Student: The target is ATP synthase subunit delta from Silvanigrellales: MKKFSGSLARRYGTALFECAVEASNKVDSSIFDNFVEISSALLVQCDKNMTSYFANPTLSFEEKIKLLDEILNKILMGSKISSEFREFLKIVIANHRFSELTSILKYFLAKADEYRGITRAKIVSAKKLEESSVTDFSDALHNVLNKKVLLETEIDESLRSGFIIKIGNTNVDASLRSRLLNLKESLS

The starting nanobody is: QVQLVESGGGLVQAGGSLRLSCGASGTGIRIIAMGWYRQASGKQRELVASILLSGNTYYADSVKGRFTISRDNAKNTVYLQMNSLKPEDTAVYYCKAIAQLGDYGGLYWGQGTQVTVSS

Tutor: Every structure and outcome here is a computer prediction, and none is a measurement.

Student: Numbering each chain sequentially, the first round mutates the binder's isoleucine 98 and leucine 107, both in CDR3, to tryptophan. What happens?

Tutor: The pair is predicted to weaken binding, so the start remains the working design. Ile98 originally rests against target Ile75 and Met77, and Leu107 against target Gln45 and Lys74. The mutant cannot be placed reliably, so crowding by the large rings is only a guess.

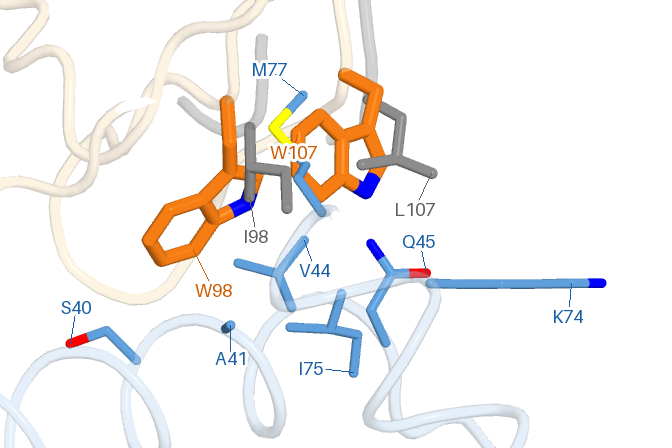
Isoleucine 98 and leucine 107 to tryptophan, with old side chains gray, new ones orange, and target residues, including Gln45 and Met77, blue. Each close-up shows one of several predicted models, with close polar atoms joined by dashes; the discussion ignores those that don't recur across predictions.

Student: What about alanine 33 to valine, in CDR1?

Tutor: Predicted binding strengthens greatly, and this becomes the working design. Alanine only grazes target Met77, whereas valine packs against target Leu76 and Met77. Its extra methyl groups probably fill space beside this hydrophobic patch. Binder Ser50 also gains a hydrogen bond to target Ser79.

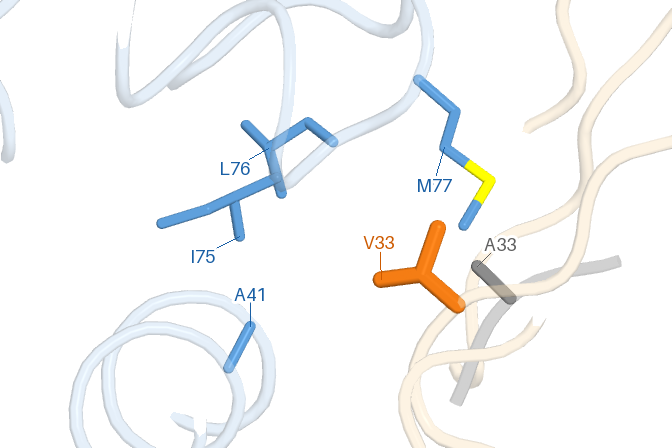
Alanine 33 to valine, beside target Leu76 and Met77.

Student: And serine 50 to asparagine, asparagine 56 to leucine and lysine 96 to arginine?

Tutor: They are predicted to weaken binding sharply and are dropped. In the working design, Ser50 hydrogen-bonds to target Ser79 and the backbone of target Met77, Lys96 lies against that methionine, and Asn56 hardly makes contact. Larger residues may not fit there, but the mutant has no dependable structure to check.

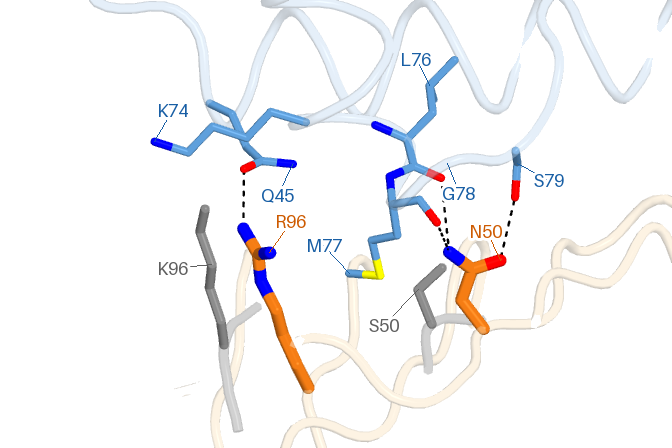
Serine 50 to asparagine and lysine 96 to arginine, around target Met77 and Ser79.

Student: How does aspartate 103 to tyrosine fare, in CDR3?

Tutor: Predicted binding is essentially unchanged, so aspartate stays. It has no stable partner here, while tyrosine leans on target Arg120. Binder Leu53 meanwhile loses its backbone hydrogen bond to target Glu37, so gains and losses may cancel.

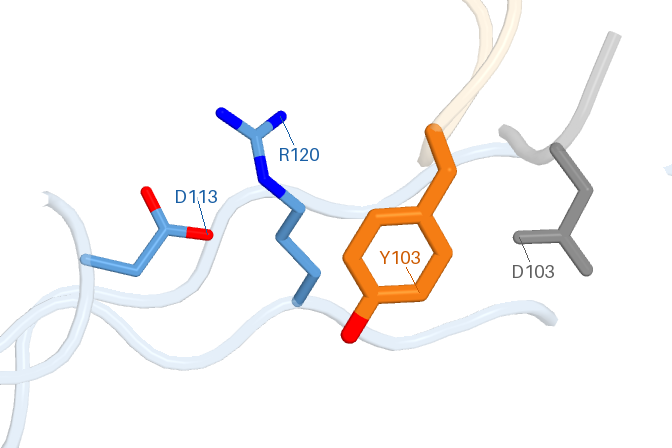
Aspartate 103 to tyrosine near target Arg120, with the old binder laid onto the new pose.

Student: Next come leucine 53 to serine, tyrosine 58 to histidine and glutamine 100 to lysine.

Tutor: Together they are predicted to strengthen binding, and all are kept. In CDR2, Ser53 retains the backbone hydrogen bond to target Glu37 and adds another through its hydroxyl. His58 sits against target Gly78 as tyrosine does, but also hydrogen-bonds to its backbone. Position 100 has no lasting contact either way, so the new polar bonds are the likeliest explanation.

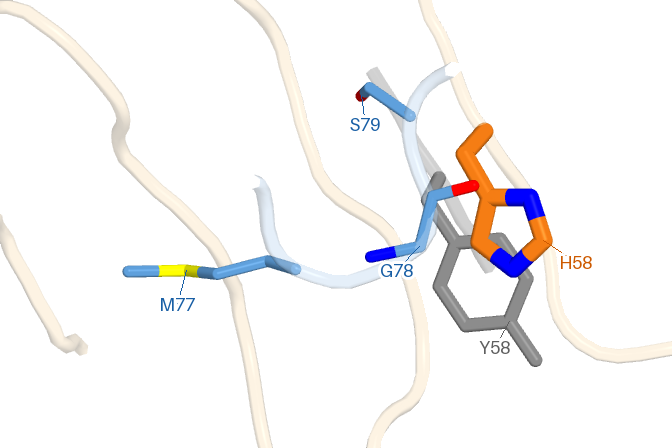
Tyrosine 58 to histidine, beside target Gly78.

Student: What of threonine 27 to aspartate, glycine 28 to asparagine, isoleucine 98 to proline and glycine 105 to alanine?

Tutor: Modelled binding weakens, and the set is discarded. Asn28 reaches target Glu154 and Ala105 meets target Val44, but position 27 gives up target Glu131 and Val134. Pro98 trades target Val44 and Ile75 for Met77. Lost packing or proline's constrained backbone could be responsible.

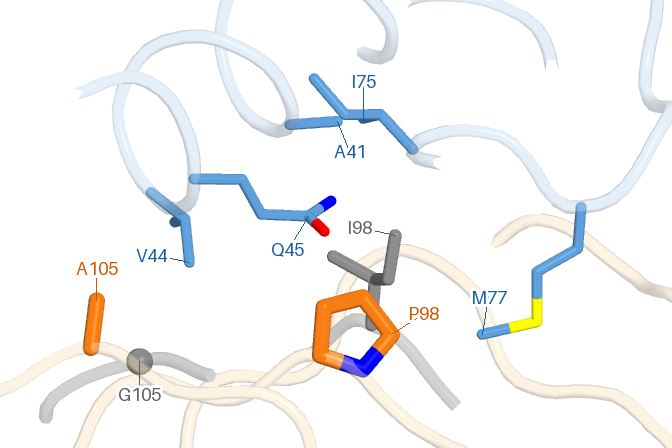
Isoleucine 98 to proline and glycine 105 to alanine, near target Val44 and Gln45.

Student: And arginine 30 to tyrosine with leucine 107 to serine?

Tutor: This round is predicted to strengthen binding, and both join the working design. Arg30 sits near target Arg120, so removing its positive charge plausibly relieves repulsion, although Tyr30 only brushes target Ser40. Ser107 largely gives up leucine's contact with target Gln45. Elsewhere, binder Tyr37 and Leu52 settle against target Met77 and Leu76, respectively.

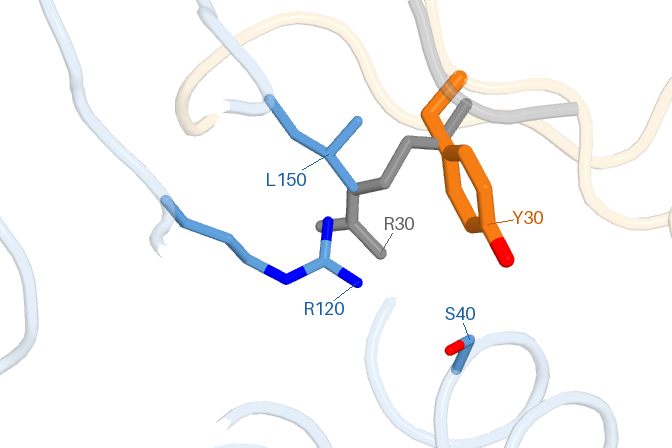
Arginine 30 to tyrosine, near target Ser40 and Arg120.

Student: What follows from aspartate 103 to asparagine and glycine 105 to valine?

Tutor: Much weaker predicted binding, so neither stays. Asp103 now has a salt bridge to target Lys122, which neutral asparagine cannot form. Val105 gains packing on target Ser40 and Val44, while binder Ile32 and Ile98 lose contacts along that helix. Either the missing charge or the added bulk might matter.

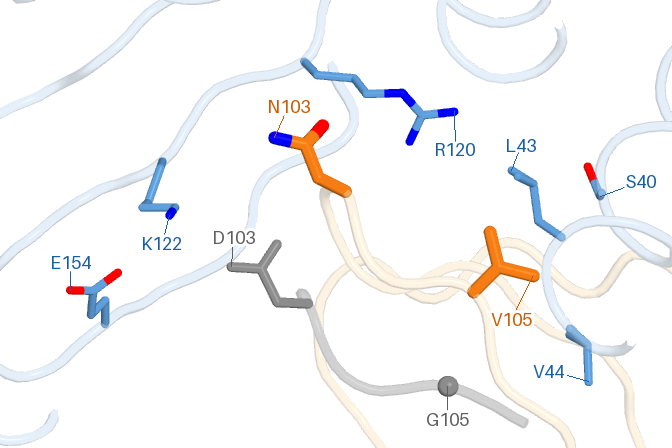
Glycine 105 to valine and aspartate 103 to asparagine, with target Val44 and Lys122.

Student: How about isoleucine 32 to tryptophan and histidine 58 to threonine?

Tutor: These are predicted to weaken binding substantially and are left behind. Ile32 nestles among target Glu37, Ser40, Ala41 and Val44. Tryptophan hydrogen-bonds to that serine but leaves the glutamate and alanine. Thr58 bonds to target Ser79 instead of the Gly78 backbone. The new bonds apparently cannot replace the earlier fit.

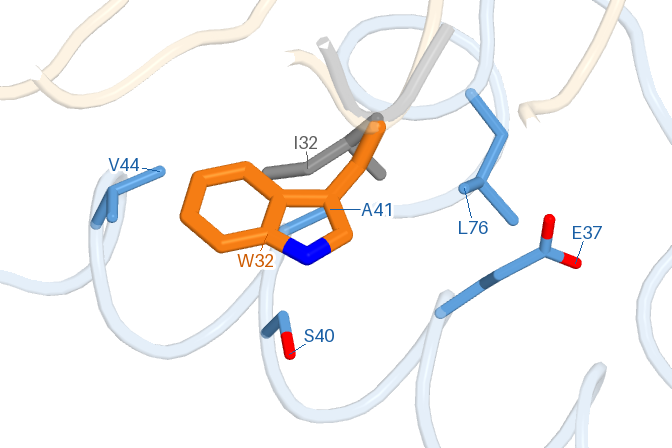
Isoleucine 32 to tryptophan, by target Glu37, Ser40 and Val44.

Student: Then tyrosine 30 to phenylalanine, serine 54 to alanine, isoleucine 98 to leucine and alanine 99 to valine?

Tutor: Binding is predicted to strengthen, and all four carry forward. Phe30 packs more fully on target Ser40. Ala54 loses the hydroxyl bond to target Glu37, keeps the backbone bond and meets target Asp33. Leu98 holds target Ala41 and Gln45 but leaves Met77, while position 99 still only skims target Val44. Binder Ser53 also regains a backbone bond to target Glu37, lost in round seven. No single mutation can take the credit.

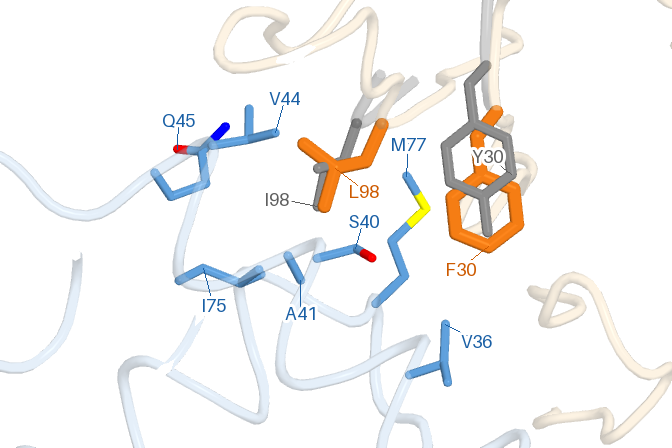
Isoleucine 98 to leucine and tyrosine 30 to phenylalanine, along target Ser40, Ala41 and Gln45.

Student: What does alanine 54 to serine do alongside asparagine 56 to serine?

Tutor: Predicted binding holds level, and the working design stands. Ser54 exchanges packing on target Asp33 for a side-chain hydrogen bond to target Glu37, perhaps an even trade. Neither residue at 56 finds a steady partner.

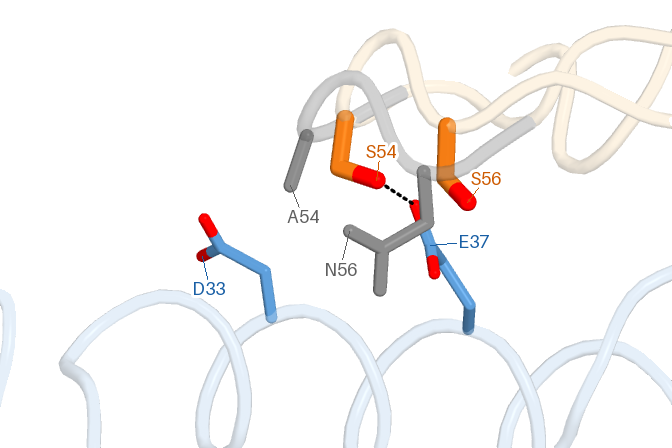
Alanine 54 and asparagine 56 to serine, with target Asp33 and Glu37.

Student: And valine 99 to isoleucine alone?

Tutor: No real change in binding is predicted, so valine remains. Both side chains scarcely reach target Val44, which probably leaves the extra carbon little to do.

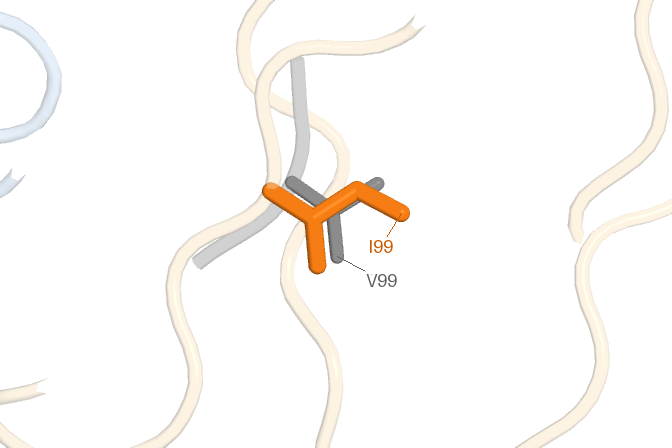
Valine 99 to isoleucine, with no target residue close enough to draw.

Student: Suppose valine 99 to isoleucine comes with leucine 101 to glutamine?

Tutor: Computed binding is about the same, and neither is adopted. Ile99 stays marginal, and Gln101 just brushes target Glu152, where leucine has no regular contact. Binder Asp103 loses its salt bridge, by now with target Lys106, at no evident cost.

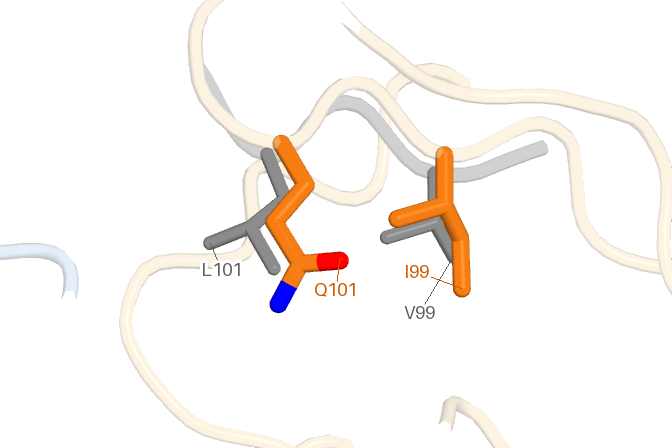
Valine 99 to isoleucine and leucine 101 to glutamine, with no target residue drawn.

Student: What about phenylalanine 30 to tyrosine, valine 99 to isoleucine and tyrosine 104 to glycine?

Tutor: They make little difference to predicted binding and are not kept. Either ring at 30 rests on target Ser40, and positions 99 and 104 remain at the fringe of target Val44.

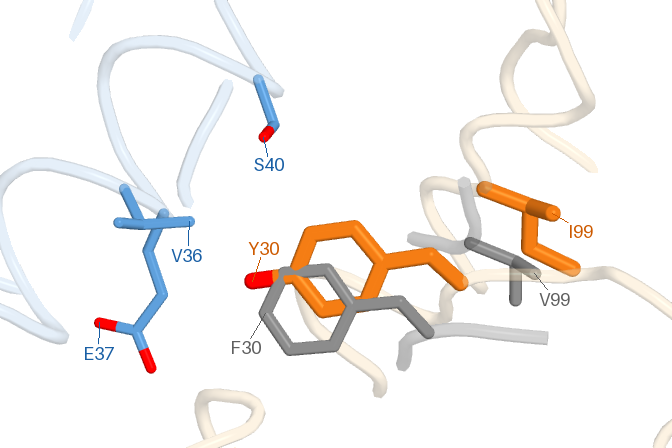
Phenylalanine 30 to tyrosine and valine 99 to isoleucine, with target Val36 and Ser40.

Student: And just valine 99 to isoleucine with tyrosine 104 to glycine?

Tutor: Again predicted binding is level, leaving the working design as it is. Tyr104 hardly touches target Val44, so its ring seems dispensable. Comparison with the previous round suggests that a hydroxyl on ring 30 matters little too.

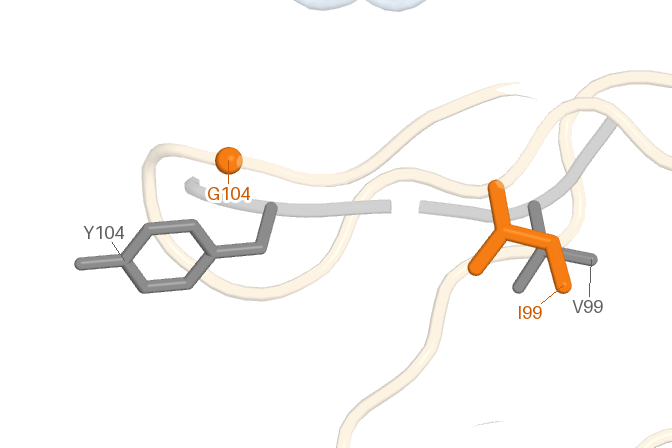
Valine 99 to isoleucine and tyrosine 104 to glycine, with no target residue drawn.

Student: How do alanine 54 to isoleucine and aspartate 103 to tyrosine fare?

Tutor: They are predicted to weaken binding and are set aside. Ile54 packs on target Asn34 and Glu37 rather than Asp33, Tyr103 forfeits the salt bridge to target Lys106, and binder Phe30 leaves target Ser40. That bridge disappears harmlessly in other rounds, so bulk at 54 is a reasonable, unproven suspect.

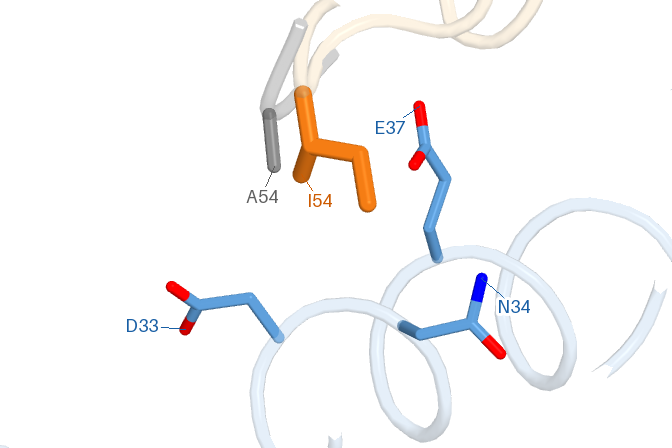
Alanine 54 to isoleucine, beside target Asp33, Asn34 and Glu37.

Student: What of glycine 26 to histidine, serine 50 to tyrosine, valine 99 to isoleucine and lysine 100 to methionine?

Tutor: Predicted binding weakens greatly, and none is retained. In the working design, Gly26 makes a backbone hydrogen bond to target Glu131, Ser50 bonds to the target's Met77 loop, and Lys100 lies on target Ser40 and Val44. The mutant has no trustworthy placement. Round three also enlarges Ser50 and ends similarly, hinting that space there is tight, though neither round isolates it.

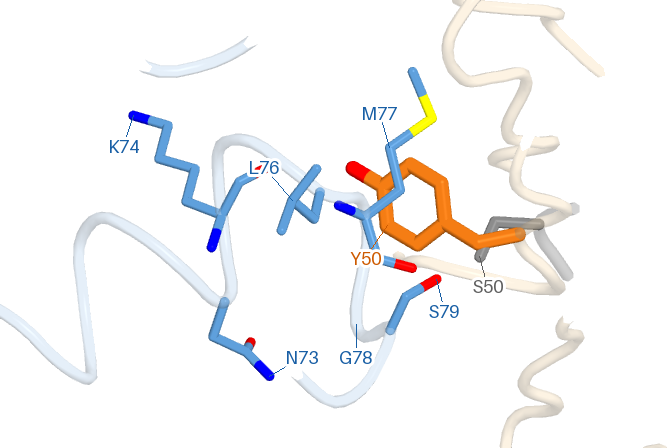
Serine 50 to tyrosine near target Met77 and Ser79, with the variant laid onto the earlier pose.

Student: And leucine 101 to glutamine by itself?

Tutor: Binding is predicted to stay much the same, so leucine stays. It has no persistent contact, and glutamine merely grazes target Glu152.

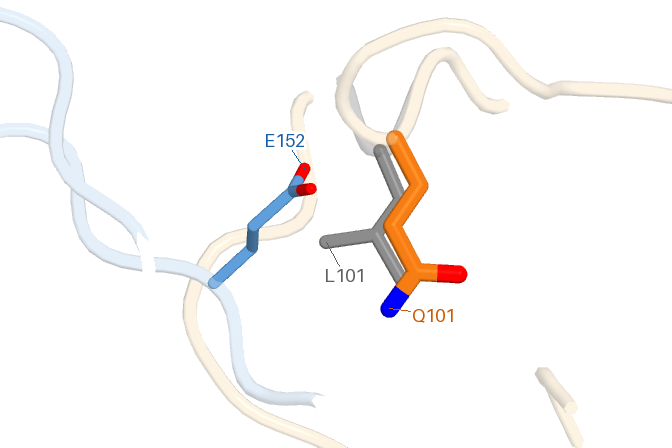
Leucine 101 to glutamine, near target Glu152.

Student: Which design comes out best overall?

Tutor: The working design from round ten, which is predicted to bind far more strongly than the start: QVQLVESGGGLVQAGGSLRLSCGASGTGIFIIVMGWYRQASGKQRELVASILSAGNTHYADSVKGRFTISRDNAKNTVYLQMNSLKPEDTAVYYCKALVKLGDYGGSYWGQGTQVTVSS

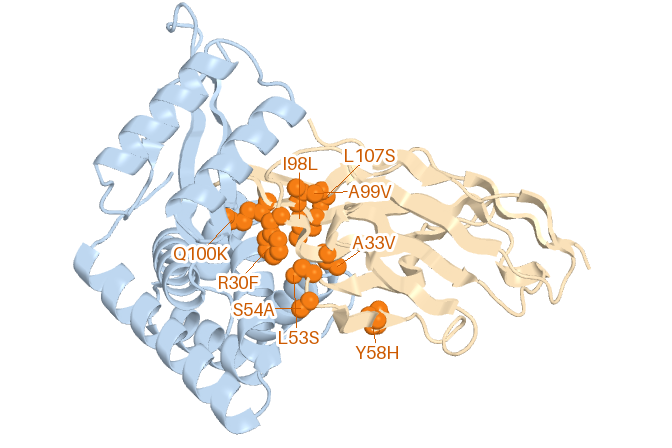
The final complex, with the target pale blue, the binder pale orange and side chains that differ from the start as orange spheres.

Student: So what does this target want from a binder?

Tutor: The predictions favor a close fit around target residues Leu76 to Ser79. The clearest evidence is for a compact hydrophobic valine at binder position 33, with Leu47 and Lys96 also packing there and Ser50 and His58 supplying hydrogen bonds. Along the target helix, they favor small residues at binder 53 and 54 that bond to target Glu37, aliphatic side chains at 32 and 98, and an uncharged aromatic rather than arginine at 30.

Binder positions 99, 101 and 104 tolerate the later substitutions without gain. The predictions disfavor combinations that enlarge 50 or 105, or put tryptophan at 32 or 98, proline at 98 or isoleucine at 54, though each of those mutations appears only alongside others.